# Minibinder replacements against a CRAL-TRIO domain-containing protein

The target is a CRAL-TRIO domain-containing protein from Rhizochromulina marina.

Target sequence: MHWLLRDCHGRAVLVFNPHCLDQAQCSVARYQHMGMYLMEQATNCPEVQRRGVALIFDCRQMPLSLLYQFTLEDVQRGTRMWQGAFPCRVRQIYILGLSRATGNIVRSTLFFFTSSKMRSRVVMVPTPEALAALLGEDFLPTVLGGQLKDFDWERQMQEHIRDGKPLI

Starting binder: MMEKLRKLFEEIENDEEFLEELVDQKIKDDEDEDADDYSEDEIEEMVEEFREGFKAWTEEFLDALEKEER

Structure prediction before any mutation:
Amino acid sequence: MHWLLRDCHGRAVLVFNPHCLDQAQCSVARYQHMGMYLMEQATNCPEVQRRGVALIFDCRQMPLSLLYQFTLEDVQRGTRMWQGAFPCRVRQIYILGLSRATGNIVRSTLFFFTSSKMRSRVVMVPTPEALAALLGEDFLPTVLGGQLKDFDWERQMQEHIRDGKPLI
Amino acid sequence: MMEKLRKLFEEIENDEEFLEELVDQKIKDDEDEDADDYSEDEIEEMVEEFREGFKAWTEEFLDALEKEER
């Protein structure tokens, strides 16, 4: 499930949870398009237009079977999205919960599929506590290491769908 | 399950159009140059060099993944 939050820098924060790809509960294409939808929704906020966005990929407890869901078309689509299809400036990309060894492999993967500018924005974060220290403890829910109370993404999404309330 | 991932990597390394696209991205973004600054032979050599590096990387990736699956 993808989330849309804010951080202490005034940026929008998109949280991607690849676990929803598990057991084909969500196609890779739908996962990618949902992410783009949330990024477009973030651009409705003028401060986000000025401050940009940060991405969090929560890779904790990610099942390895998830890797087997990707097709050539999925890889090509992802590559082309990262080449400049984003509607706002991506300031930082946080990858949460990979071991040092796996993190090094991920960095080498990014070499083949992403630009040097985008790669320079990647930060490997081992724990949610370290993530919250970077983005502001009061801005992240406890599952991401923060102290934010009253975060209820399902309610926020329902109010958006039902009432047209902006997500951010 | 590793065989599906190996097949995907083989599809990527054998997709000449996609490899050219990836090389073009690297020329524009990493080198601050344009693909038009290079001859067809130079581009072909860059694609082969990219393919060789990618193949080496996939072996490292699959080895690491095997250890994680244990």

All structures and binding effects here are model predictions, not experimental findings.

## F18Q/E21W/E60F

Can you tell me whether F18Q/E21W/E60F improves or worsens binding?

Prediction: It worsens it, so the starting design remains the template, the best design so far. Binder Gln18 hydrogen-bonds to target Thr79 and Arg80 but loses the phenylalanine's contact with Val75. Trp21 gives up a salt bridge to target Arg80, while Phe60 reaches target Ile105. The lost packing and charge pairing may outweigh the additions.

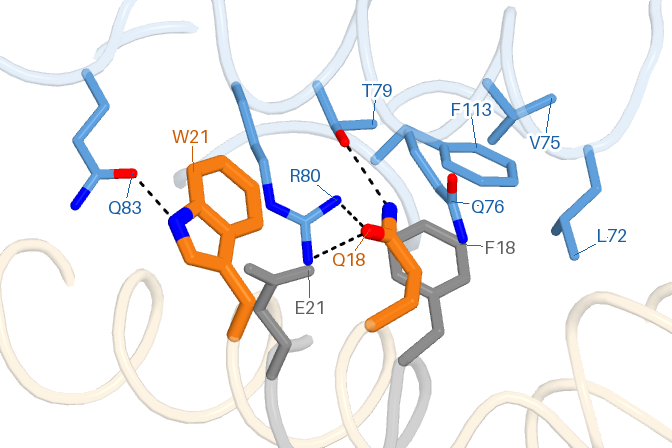
F18Q and E21W near target Val75, Thr79 and Arg80, with old side chains gray, new ones orange and target residues blue. The close-ups each come from a single predicted structure, whose polar contacts are dashed; the text goes by what most predictions agree on, which may be fewer bonds.

## F50K/F54A

Should F50K/F54A be avoided?

Prediction: Not necessarily; it is neutral, and the template stays. Both binder positions still touch target Phe112. Lys50 adds a hydrogen bond to that residue's backbone, perhaps offsetting Ala54's lost contact with target Phe113.

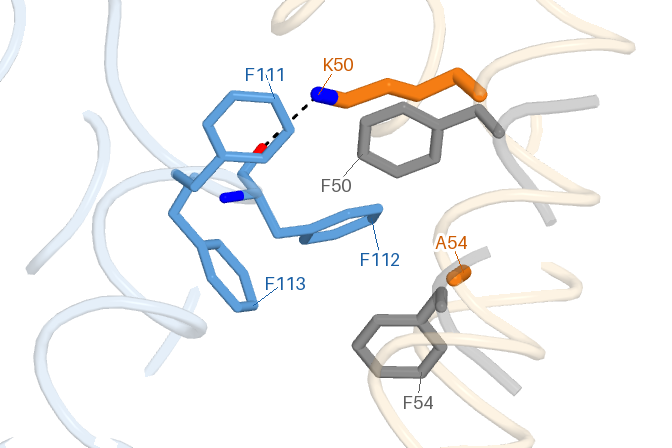
F50K and F54A beside target Phe112 and Phe113.

## D30E/L65T

Would D30E/L65T make the binder better?

Prediction: Probably not; it looks unchanged and is not kept. Binder Glu30 loses the aspartate's hydrogen bonds to target Ser116 and salt bridge to Arg119. Thr65 retains target Leu64 but not Leu67. These contacts appear dispensable.

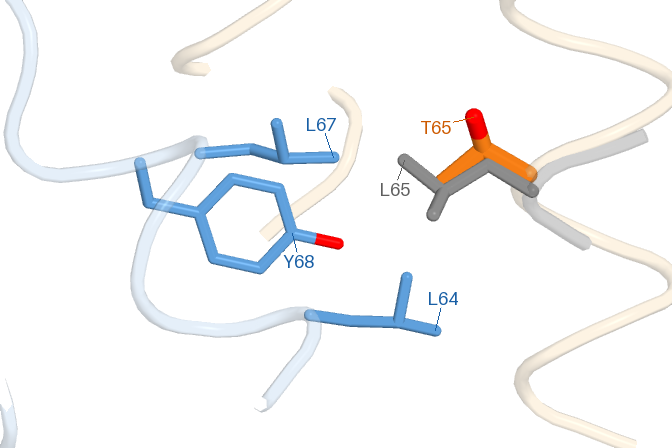
L65T beside target Leu64, Leu67 and Tyr68.

## L5M/L8Y/E60W

Does the binder bind better with L5M/L8Y/E60W?

Prediction: No, far worse. Binder Met5 preserves the leucine's contacts, and Trp60 gains target Ile105 and Ser108. Tyr8, however, loses target Leu72 and Val75. Its larger, more polar ring may fit this hydrophobic patch poorly, though its effect is not isolated.

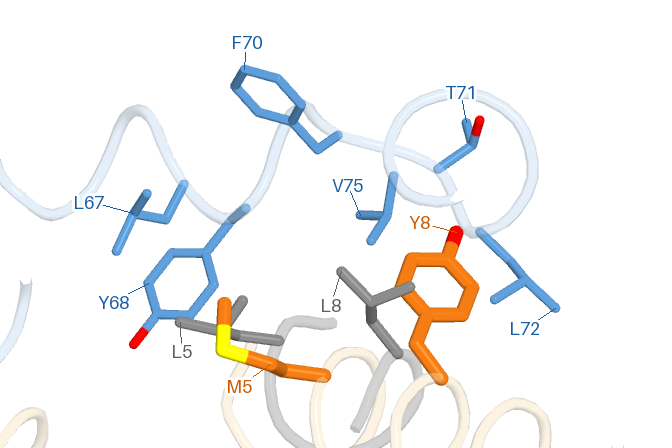
L8Y and L5M near target Leu67, Tyr68, Leu72 and Val75.

## D29E/L65I

Could you help me understand how D29E/L65I affects recognition of the target?

Prediction: Recognition looks essentially the same, so the template stands. Binder Glu29 adds a hydrogen bond to target Ser115, while Ile65, like threonine before it, keeps target Leu64 and loses Leu67.

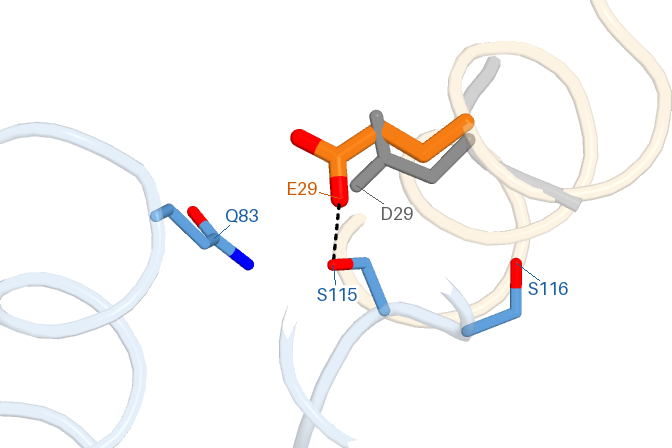
D29E near target Ser115 and Ser116.

## D30E/W57F/L65V

Can you tell me whether D30E/W57F/L65V helps or hurts binding?

Prediction: It helps, and this mutant becomes the template. Binder Phe57 packs against target Ser108, Thr109 and Phe112 as tryptophan did, without the hydrogen bond to Ser108. Glu30 again loses its partners, and Val65 only grazes the target. The smaller ring may sit more comfortably, but the contacts do not explain the gain or single out one replacement.

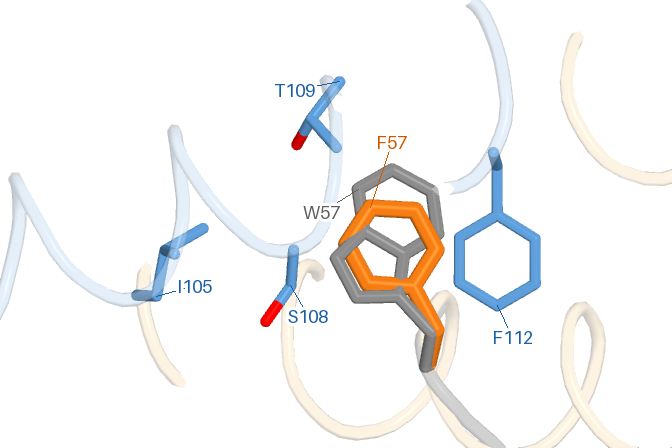
W57F beside target Ser108, Thr109 and Phe112.

## F18H/L22R/F50T

Should F18H/L22R/F50T be avoided?

Prediction: Yes, binding drops sharply, and the mutant cannot be placed reliably on the target. In the template, binder Phe18 and Leu22 meet target Phe113, and Phe50 meets Phe112. Polar or charged replacements probably leave these aromatic rings without suitable partners.

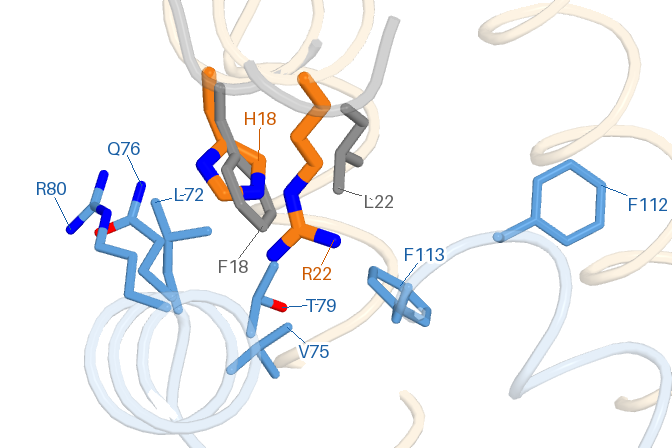
L22R and F18H near target Val75, Thr79 and Phe113, with the mutant laid onto the template's pose.

## M1Q/L22A/F54I

Would M1Q/L22A/F54I make the binder better?

Prediction: Probably not; it looks far worse, with no dependable binding pose. Binder Met1 has little contact to lose, but Leu22 and Phe54 both cover target Phe113 in the template. Alanine at 54 was tolerated alongside F50K, which casts suspicion on shortening Leu22, or on shrinking both together.

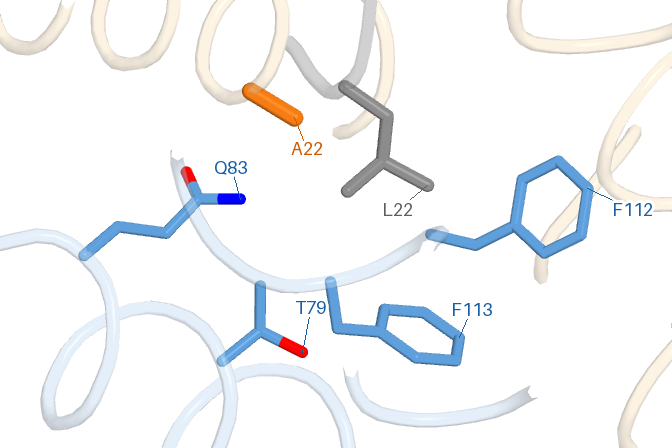
L22A near target Phe112 and Phe113.

## F18Y/L22F/K26F

Does the binder bind better with F18Y/L22F/K26F?

Prediction: No, worse. Binder Tyr18 hydrogen-bonds to target Thr79 but leaves Val75 and Phe113, while Phe22 keeps Phe113 and adds Thr79 and Gln83. Phe26 cannot reproduce the lysine's hydrogen bonds to the target backbone at Phe111 and Thr114. The added bulk apparently fails to repay these losses.

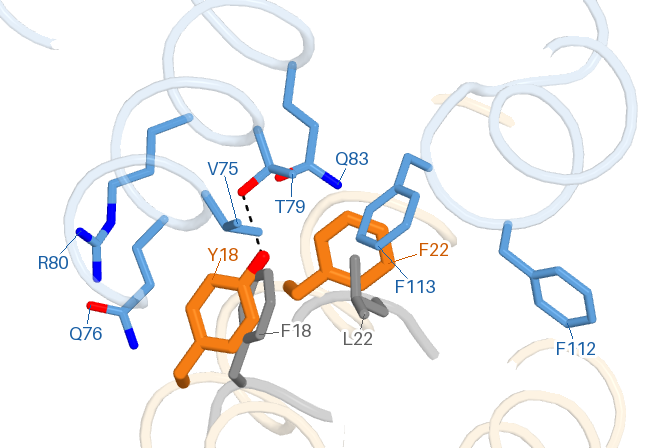
F18Y and L22F near target Val75, Thr79, Gln83 and Phe113.

## L5F/F61K

I wonder how L5F/F61K affects recognition of the target.

Prediction: Recognition suffers greatly. Binder Phe5 extends the leucine's contact with target Tyr68 to Leu64 and Leu67, but Lys61 loses the phenylalanine's hold on target Leu67 and Ile105. Putting a charge at this hydrophobic spot is the likelier cause.

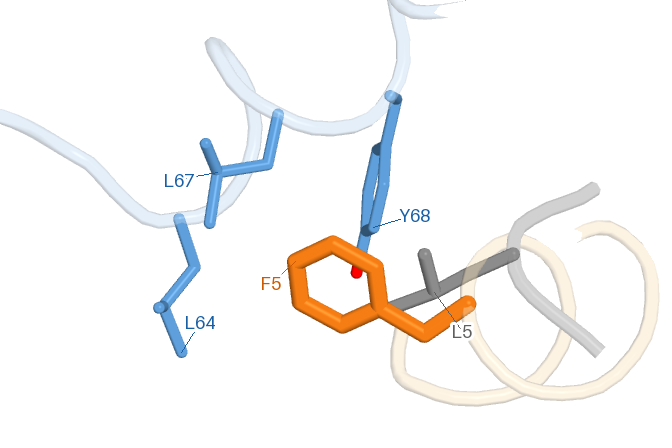
L5F beside target Leu64, Leu67 and Tyr68.

## Q25N/F50R

Can you tell me whether Q25N/F50R improves or worsens binding?

Prediction: It worsens it. The shorter binder Asn25 touches target Gln83 instead of Ser115, and Lys26 loses its backbone hydrogen bond to target Phe111. Arg50 packs against and hydrogen-bonds to target Phe112, much as lysine did in a neutral mutant, so the disturbance around positions 25 and 26 may matter more.

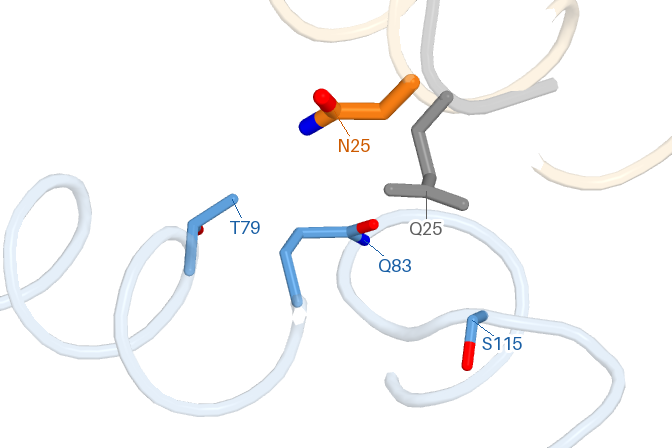
Q25N near target Gln83 and Ser115.

## K26E/F54L

Should K26E/F54L be avoided?

Prediction: Yes, binding drops. Binder Glu26 removes a like-charge encounter with target Arg119 and hydrogen-bonds to Ser116, but abandons the backbone of Phe111 and Thr114. Leu54 and binder Phe18 both lose target Phe113. Better charge matching seems insufficient to compensate.

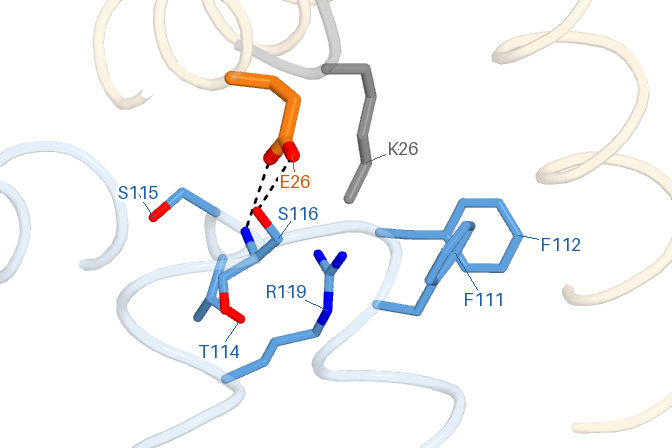
K26E near target Phe111, Thr114, Ser116 and Arg119.

## D29P/F54I/F57L

Would D29P/F54I/F57L make the binder better?

Prediction: Probably not; it looks worse. Binder Pro29 loses the aspartate's contacts with target Ser115 and Ser116, and proline may also strain the helix. Ile54 loses target Phe113, while Leu57 keeps the same partners as phenylalanine. Any of the three could contribute.

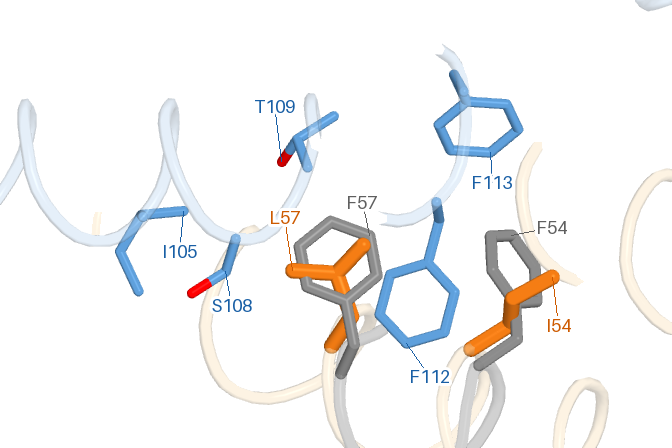
F57L and F54I near target Thr109, Phe112 and Phe113.

## K26Q/F61W

Does the binder bind better with K26Q/F61W?

Prediction: No, worse. Binder Trp61 keeps target Leu67 and Ile105 and adds Leu64 and Thr109. Gln26 merely brushes target Phe111, forfeiting the lysine's backbone hydrogen bonds. That loss recurs in every mutant at position 26, although crowding by tryptophan is also possible.

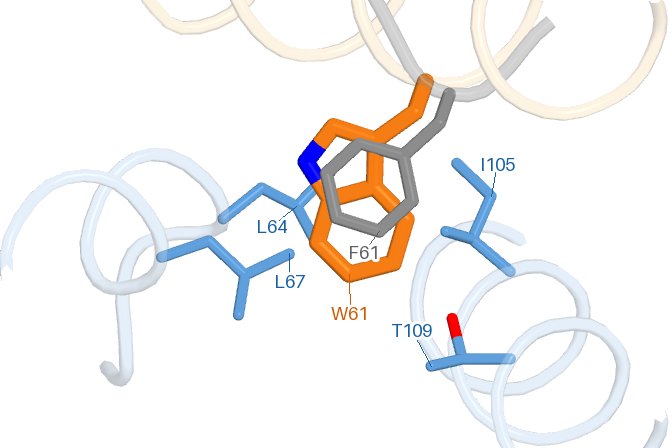
F61W among target Leu64, Leu67, Ile105 and Thr109.

## M1G/M2I

Could you help me understand the effect of M1G/M2I on recognition?

Prediction: Recognition improves, and this mutant becomes the template. Binder position 1 remains marginal, but Ile2 packs against target Tyr68, which the methionine scarcely reached. Binder Val65 now meets the same ring. Fuller hydrophobic cover of this tyrosine plausibly explains the pair's benefit.

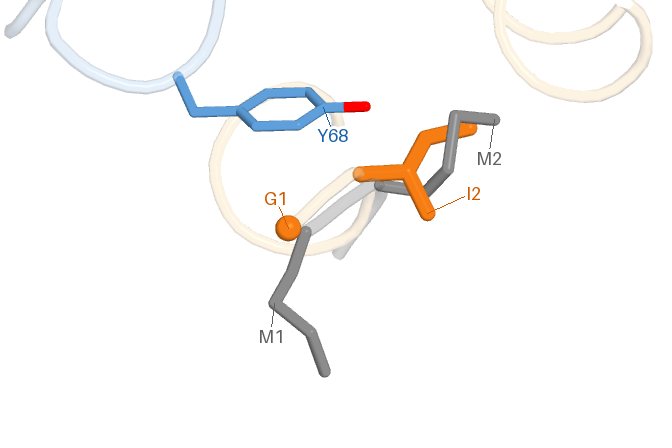
M1G and M2I beside target Tyr68.

## L5N/D29M

Can you tell me whether L5N/D29M helps or hurts binding?

Prediction: It hurts badly. Binder Asn5 trades the leucine's packing on target Leu67 for a backbone hydrogen bond, and Phe61 loses Leu67 too. Met29 keeps target Ser115 but no longer hydrogen-bonds to Ser116. Both the hydrophobic patch and the polar edge probably receive less suitable chemistry.

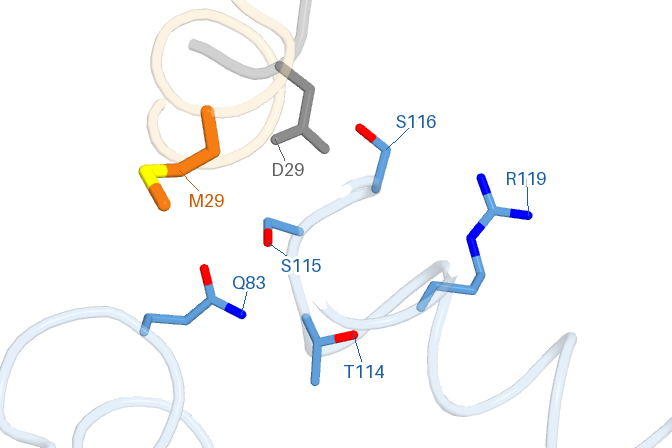
D29M near target Ser115 and Ser116.

## K4R/G53E

Should K4R/G53E be avoided?

Prediction: Not necessarily; it is neutral, so the template is unchanged. Binder Arg4, like lysine, only skims target Tyr68. Glu53 reaches target Phe112 more fully than glycine, but an acidic side chain may offer that ring little.

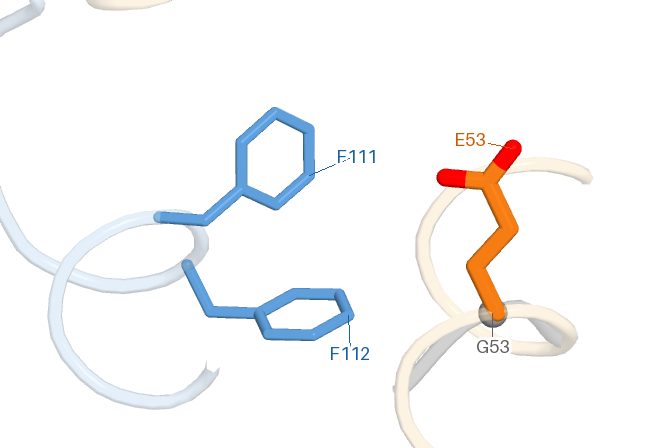
G53E near target Phe111 and Phe112.

## F50K/E60S/E68A

Would F50K/E60S/E68A make the binder better?

Prediction: Probably not; it looks worse. Binder Lys50 still touches target Phe112, without the hydrogen bond it made earlier. Ser60 gains only a glancing contact with target Ser108, and Ala68 retains target Leu64. Indirect changes may matter: binder Leu22 shifts from target Phe113 to Phe112, and Lys26 loses its hydrogen bond to Phe111.

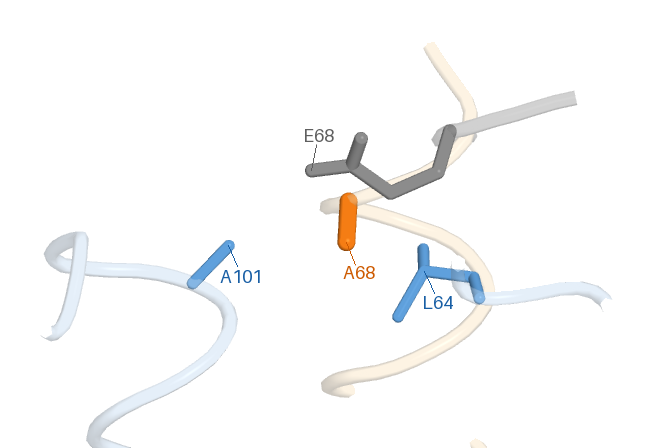
E68A near target Leu64 and Ala101.

## The resulting design

The best design carries M1G/M2I/D30E/W57F/L65V. It has a confidently modelled interface and is predicted to bind far better than the starting binder.

Final binder: GIEKLRKLFEEIENDEEFLEELVDQKIKDEEDEDADDYSEDEIEEMVEEFREGFKAFTEEFLDAVEKEER

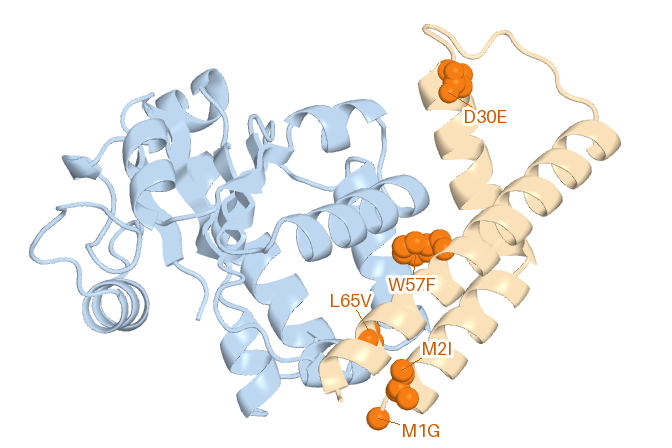
The final complex, with the target pale blue, the binder pale orange and side chains that differ from the start as orange spheres.

## What this target wants

Because replacements come in groups, preferences at single positions are inferences. The predictions favor continuous hydrophobic cover. Binder Ile2, Leu5 and Val65 meet target Tyr68, Leu8 spans Phe70 to Val75, and Phe61 bridges Leu67 and Ile105. Binder Phe18 and Leu22 cover target Phe113, while Phe50, Phe54 and Phe57 gather around Phe112, with positions 50 and 54 showing some tolerance.

At the polar edge, the predictions favor keeping binder Glu21 paired with target Arg80, Gln25 against Ser115, Lys26 on the backbone at Phe111, and a hydrogen-bonding acidic residue at 29. A salt bridge from binder position 30 appears unnecessary.

They disfavor polar replacements at binder positions 5, 8, 18, 22 and 61, shortening Leu22, and proline at 29. Extra bulk or a new hydrogen bond is not expected to help when it costs established hydrophobic packing.